# Side-chain changes at the interface of a minibinder with ribosomal protein bL17

The target is bL17, a protein of the large subunit of the bacterial ribosome. The site is largely helical, with nonpolar side chains set among many basic ones. Nothing here has been measured: all structures and outcomes come from computational prediction.

Target sequence: MGRKLGRSSAQRNALRRTLITQLIEKERIETTEAKAKFVRADAEKLITLAKRGLSARENEPEATATARAVHARRLIAARLNDPEVVKKLFDTIAPRYDKRAGGYTRILKLGRRLGDAAEMVLLEMVEE

Starting binder, 82 residues: QREISVRAALIVIGEYFGDRIDDLFDDPSRAETLRRFIDAARRGTFTLSDEDRALLREVIQEAADNDPEFAEVFRDILDLLA

Structure prediction before any mutation:
Amino acid sequence: MGRKLGRSSAQRNALRRTLITQLIEKERIETTEAKAKFVRADAEKLITLAKRGLSARENEPEATATARAVHARRLIAARLNDPEVVKKLFDTIAPRYDKRAGGYTRILKLGRRLGDAAEMVLLEMVEE
Amino acid sequence: QREISVRAALIVIGEYFGDRIDDLFDDPSRAETLRRFIDAARRGTFTLSDEDRALLREVIQEAADNDPEFAEVFRDILDLLA
């Protein structure tokens, strides 16, 4: 009998939300390598989604661009659950990477933690 | 206009979930159905027949039931389809 995936998935989503929010707020976090890896892709997807929501105003009819921005913000707000961090993502983070096609974060290894020997890393936003 | 907003929501869902749309459904045919709507939304003019609206509503309701984290996002789309 295997473990139930539903409860584990809900717990992972809550942790993922916390770590992504902290990363965007502080722009660097110290965490385990495992945690950094499993949130990194989602964090970069949110940055890309915000960038695309902002760029739609230049490339699409105004009604469509407005609707895309609204839905992008709602989806991001569900993921971050902190209005100030959502605002920072749109006002500061996404514009910073306007010309970059991806790779908005990096992982720097810090070595093993003494207690449980977990691989520790610094997950941080790259400078543009 | 509601149809513009539904189109935009589908585009945004496709951009965020990508390959992870399969994670929203137990049945792969339901995931493929949502992908077809997303692909249609990306292709310029987007118009839903009554039958397509009913099918999309079913699929979005199932996604809402299966993903508590994004349930509110999916319910917003259901309101647009009402």

The binder lays its first helix along a surface that includes the target's Leu49, Ala67, His71 and Leu75, while a later loop reaches toward the target's Arg79. Each design changes binder residues in the running best and is compared with it.

## The edge of the site and the His71 face

Arg20Glu + Arg30His ranks about level with the starting design, which remains the running best. Binder Arg20 pairs with the target's Asp42 but lies near the like charges of Lys45 and Arg79; glutamate pairs with Lys45 instead. One salt bridge apparently substitutes for another, while position 30 makes no lasting contact in either form.

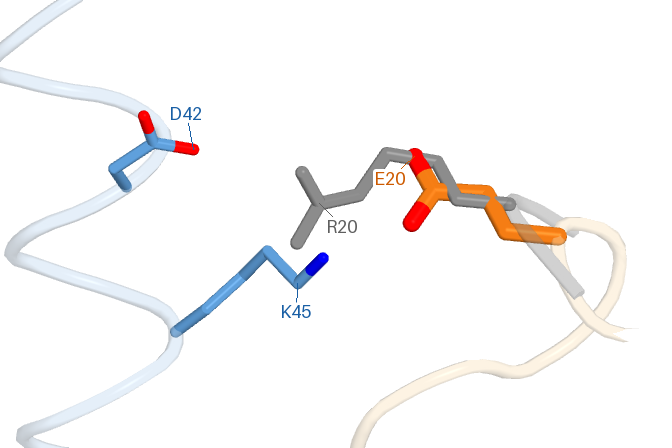
Arg20Glu beside the target's Asp42 and Lys45, with the old side chain gray, the new one orange and target residues blue. Here and below, any dashes link polar atoms that lie close in one sampled model; the discussion ignores those that don't recur across predictions.

Ser5Phe + Pro68Asp + Val73Trp is computed to be favorable and becomes the running best. Phe5 gives up serine's side-chain hydrogen bond to the target's His71, keeps the backbone one, and lies against Ala67 and Val70. Where valine only grazed the target, Trp73 packs against His71, Arg74 and Leu75 and hydrogen-bonds to His71. Position 68 stays out of contact, so the two aromatic rings, covering more surface, probably supply the gain.

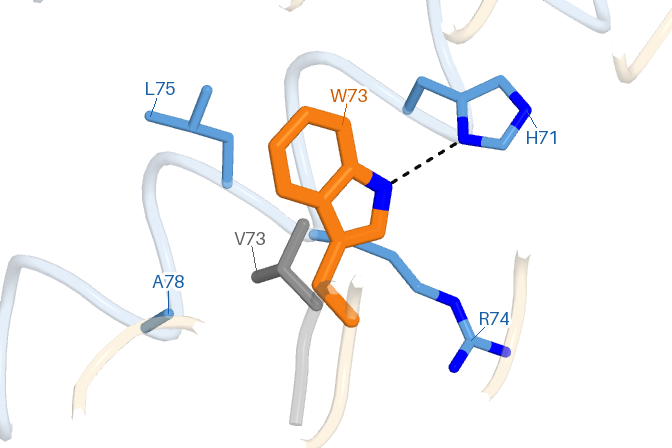
Val73Trp with the target's His71, Arg74, Leu75 and Ala78.

## The start of the first helix and the flanking loops

With Ile4Val + Ala8Ile, predicted affinity decreases sharply, and the binder can no longer be placed reliably. In the running best, Ile4 rests on the target's Ala63, and Ala8 on Ala67 and Arg68. A branched side chain may not fit where alanine does, though shortening residue 4 could also matter.

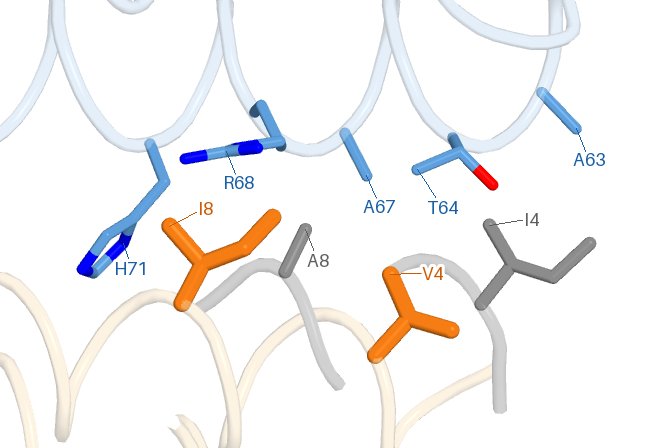
Ala8Ile and Ile4Val with the target's Ala63, Thr64, Ala67, Arg68 and His71.

Ile4Phe + Asp26Ser also scores far below the running best, with no dependable binding geometry. The changes put a bulky ring where isoleucine met the target's Ala63 and remove the charge that paired with its Arg3. Either could be responsible.

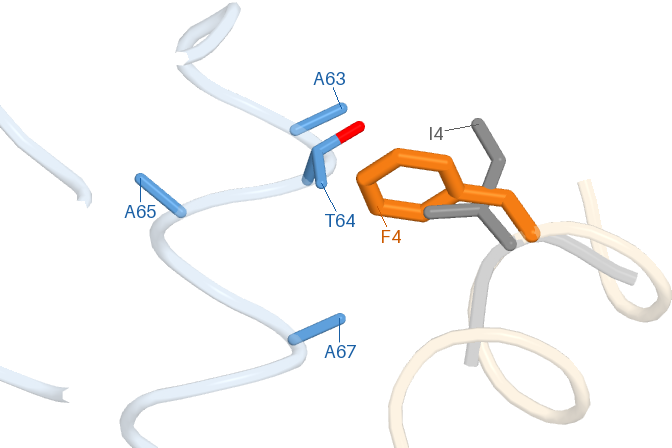
Ile4Phe, laid onto the earlier design's pose, near the target's Ala63, Thr64, Ala65 and Ala67.

Ala9Thr + Arg20Asp + Leu80Tyr is computed to be strongly unfavorable, and its placement is uncertain. Binder Ala9 sat against the target's His71, which Leu80 only brushed, so larger residues may crowd that histidine. Arginine's bridge to the target's Asp42 is also forfeited, although glutamate was tolerated at position 20.

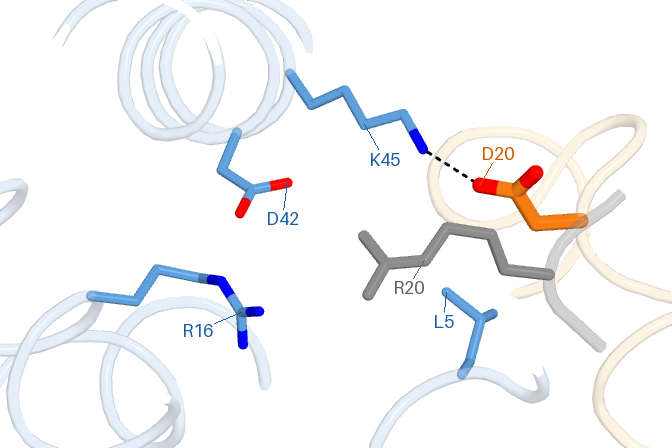
Arg20Asp with the target's Leu5, Arg16, Asp42 and Lys45.

Predicted affinity increases with Arg7Ser + Glu69Ile, and both changes are carried forward. Binder Glu69 formed salt bridges with the target's Arg17 and Arg79; isoleucine abandons these and packs against Asn13 and Arg79. Exposed salt bridges can be worth little, and arginine's long stem offers nonpolar surface. Ser7 loses only a glancing contact with the target's Thr64, but shedding a positive charge near a basic surface may also help.

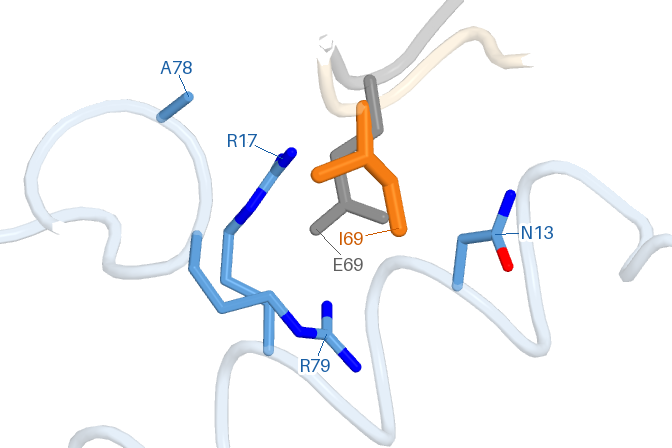
Glu69Ile with the target's Asn13, Arg17, Ala78 and Arg79.

Phe5Leu + Arg20Val + Phe25Trp ranks worse. Leu5 retains the backbone hydrogen bond to the target's His71 but not the packing on Ala67 and Val70, and Val20 cannot pair with Asp42. A new bridge from binder Asp19 to the target's Lys45 does not appear to compensate. Residue 25 remains off the interface.

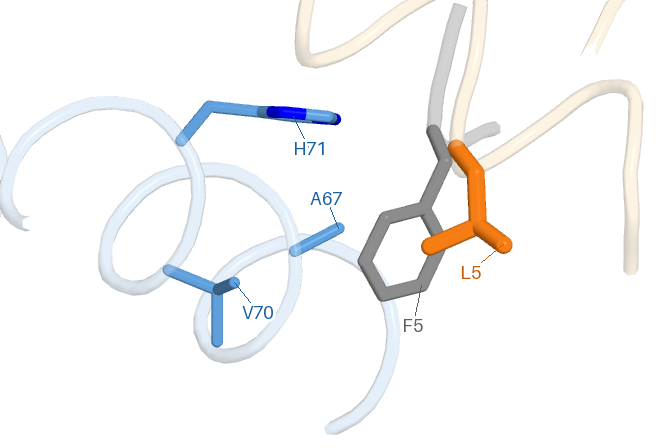
Phe5Leu with the target's Ala67, Val70 and His71.

## Contacts with His71 and Arg79, and the outer surface

Ala9Leu + Ile69Val is far inferior by the score and yields no trustworthy pose. Valine trims the side chain that met the target's Asn13 and Arg79, while leucine adds bulk against His71. This second enlargement of Ala9 again suggests limited room, without proving it.

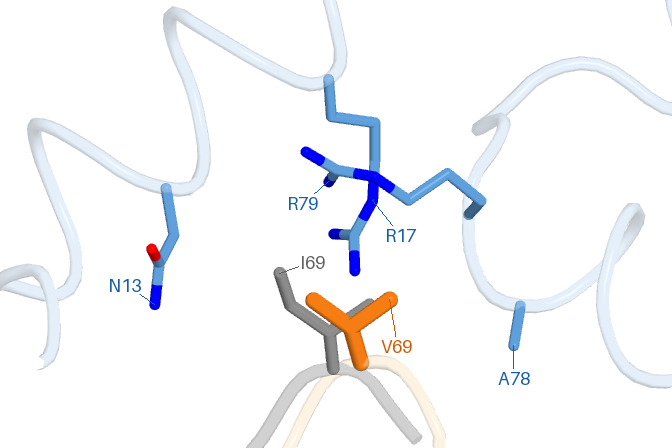
Ile69Val, laid onto the earlier design's pose, with the target's Asn13, Arg17, Ala78 and Arg79.

For Leu24Ile + Phe70Asn, predicted affinity decreases steeply. Binder Phe70 spans the target's Leu75, Ala78 and Arg79, whereas the small, polar asparagine scarcely reaches Leu75. Since residue 24 has no lasting target contact, uncovering this patch is the likelier cause.

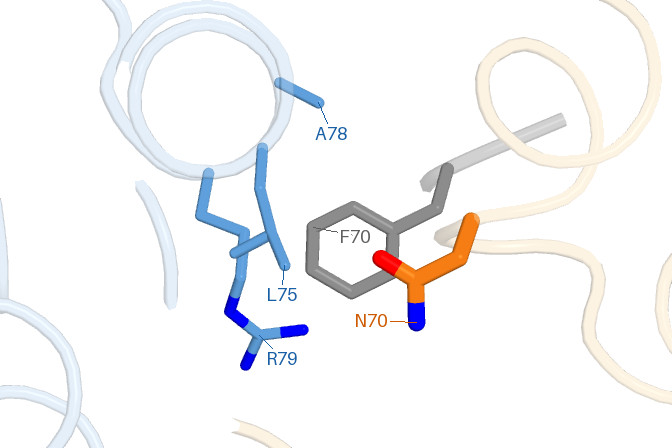
Phe70Asn with the target's Leu75, Ala78 and Arg79.

Arg42Glu + Glu62Asp scores above the running best and replaces it. Neither binder position makes steady contact with the target before or after, so the contacts do not explain the gain. A more negative binder might suit this basic target, but that is conjecture.

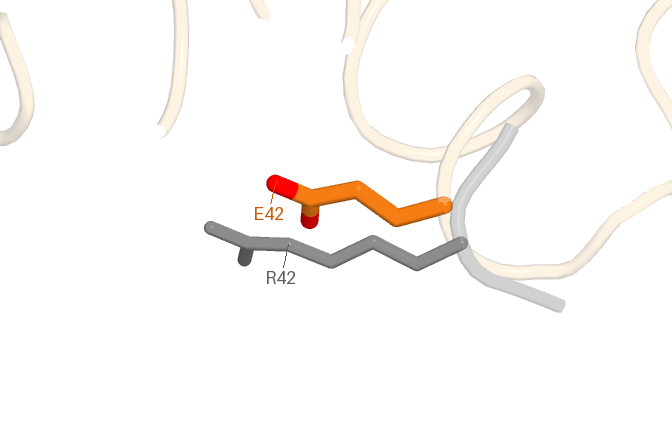
Arg42Glu, with no target residue close enough to be drawn.

## The center of the site and its rim

Val12Ser + Trp73Leu ranks much worse. Binder Val12 nestles among the target's Leu49, His71 and Leu75; serine keeps His71 and hydrogen-bonds to the backbone of Ala72, but leaves both leucines. Leu73 still meets the target's Arg74 and Leu75, yet loses tryptophan's packing and hydrogen bond with His71. Both changes plausibly weaken the center.

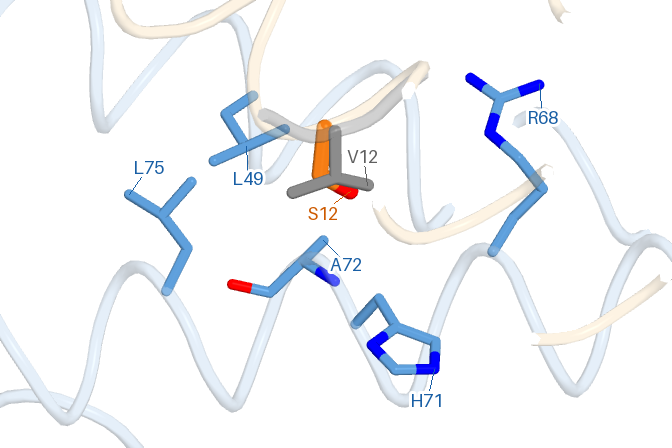
Val12Ser with the target's Leu49, Arg68, His71, Ala72 and Leu75.

Phe5Glu + Ile69Glu is computed to be highly unfavorable. Glu5 hardly meets the target's Ala67 and His71, losing both the ring's packing and the backbone hydrogen bond. Glu69 regains a bridge to the target's Arg79 but leaves Asn13. Negative charge seems a poor replacement for nonpolar contact, even on this basic target.

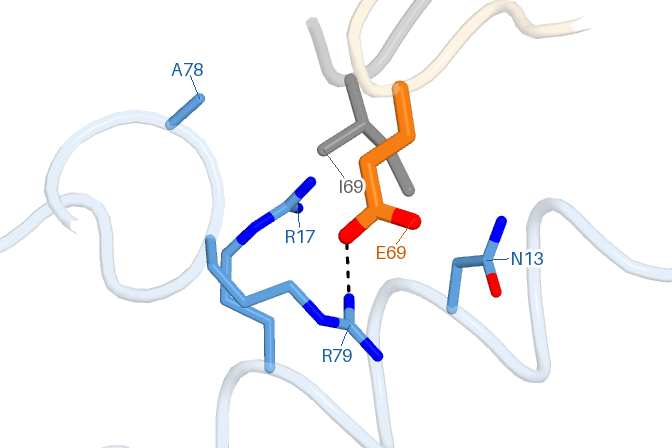
Ile69Glu with the target's Asn13, Arg17, Ala78 and Arg79.

Phe5Tyr + Tyr16Glu + Leu80Asn scores well below the running best, by a large margin. Binder Tyr16 packs against the target's Lys45, Leu46 and Leu75 and hydrogen-bonds to Arg79. Glutamate forms bridges with Lys45 and Arg79, but of that packing only Leu75 remains. Tyr5 shifts from the target's Ala67 and Val70 onto His71, and Asn80 loses a marginal contact. Binder Val12 and Glu15 also leave the target's Leu49, suggesting a broad loss of packing.

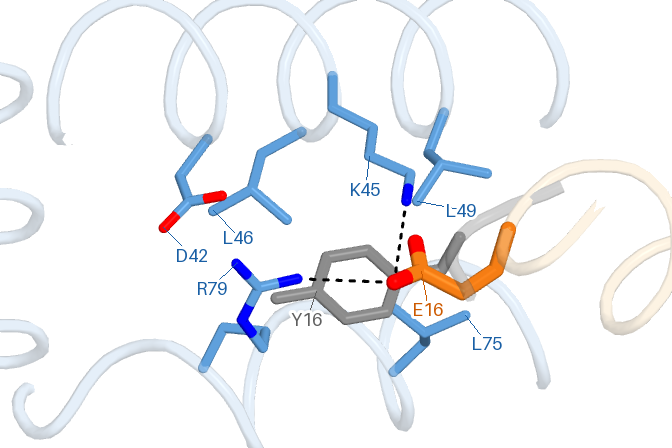
Tyr16Glu with the target's Asp42, Lys45, Leu46, Leu49, Leu75 and Arg79.

Under Val12Arg + Glu15Asp, predicted affinity decreases drastically and the pose becomes unreliable. Arginine brings a long, charged side chain into valine's largely nonpolar seat. Aspartate may also be too short to reproduce Glu15's packing on the target's Leu49 and its bridges to Arg52 and Arg68.

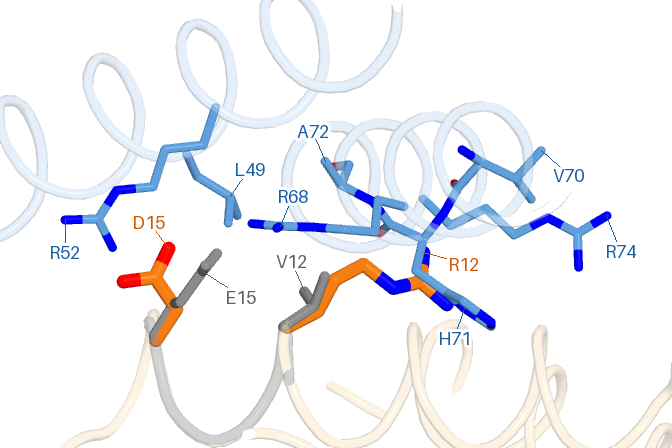
Val12Arg and Glu15Asp, laid onto the earlier design's pose, with the target's Leu49, Arg52, Arg68, Val70, His71, Ala72 and Arg74.

Arg20Tyr + Ile69Val + Leu80Ile is inferior by the score. Tyr20 loses the bridge to the target's Asp42 and only skims Lys45, while Ile80 withdraws from His71. Val69 keeps isoleucine's partners, the target's Asn13 and Arg79, which points toward Ala9Leu as the cause of the earlier lost pose.

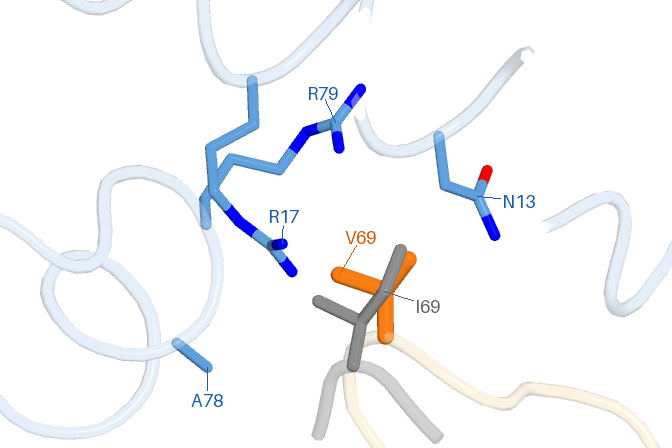
Ile69Val with the target's Asn13, Arg17, Ala78 and Arg79.

Phe5Tyr + Phe70Met ranks far worse. Here Tyr5 preserves phenylalanine's contacts, but Met70 covers the target's Leu75 and Arg79 without Ala78, and binder Trp73 loses its hold on His71. The ring at position 70 may help seat this region, although a cost from tyrosine's hydroxyl cannot be excluded.

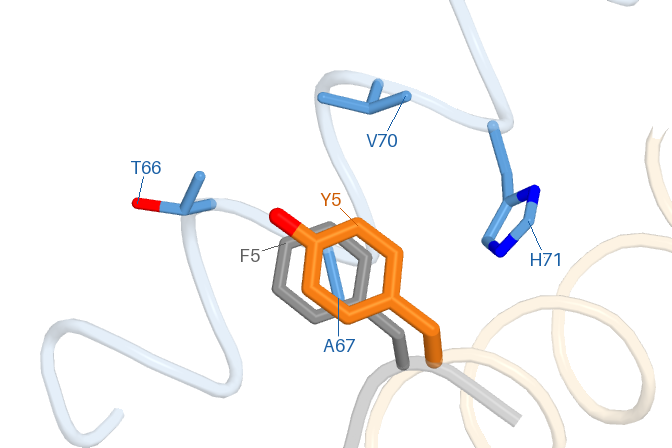
Phe5Tyr with the target's Thr66, Ala67, Val70 and His71.

## The interface as a whole

The best design overall carries Ser5Phe + Arg7Ser + Arg42Glu + Glu62Asp + Pro68Asp + Glu69Ile + Val73Trp. It ranks far better than the start, and its interface is predicted with confidence.

Final binder sequence: QREIFVSAALIVIGEYFGDRIDDLFDDPSRAETLRRFIDAAERGTFTLSDEDRALLREVIQDAADNDDIFAEWFRDILDLLA

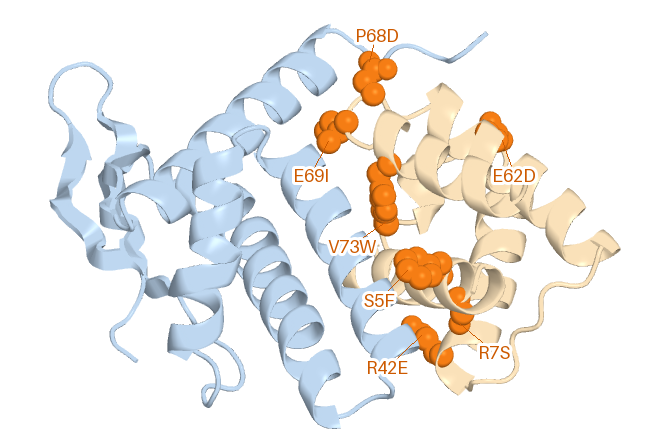
The final complex, with the target pale blue, the binder pale orange and side chains that differ from the start as orange spheres.

Because the changes came in groups, preferences at single positions are inferences. The predictions favor nonpolar and aromatic coverage around the target's His71 and Leu75. On the binder, this means phenylalanine at 5 over Ala67 and Val70, valine at 12 between Leu49 and Leu75, and tryptophan at 73 against His71. Tyr16, Phe70 and a branched nonpolar residue at 69 extend that coverage around the target's Arg79. Binder Ile4 and the small alanines at 8 and 9 appear best left alone.

Charge is favored at the rim, where binder Glu15 pairs with the target's Arg52 and Arg68, Asp26 with Arg3, and Asp76 with Arg74. Binder position 20 seems to suit a long charged side chain of either sign. The predictions argue against extra bulk at 8 and 9, polar or charged residues at 12, and giving up the rings at 5, 16, 70 and 73, even in exchange for new salt bridges.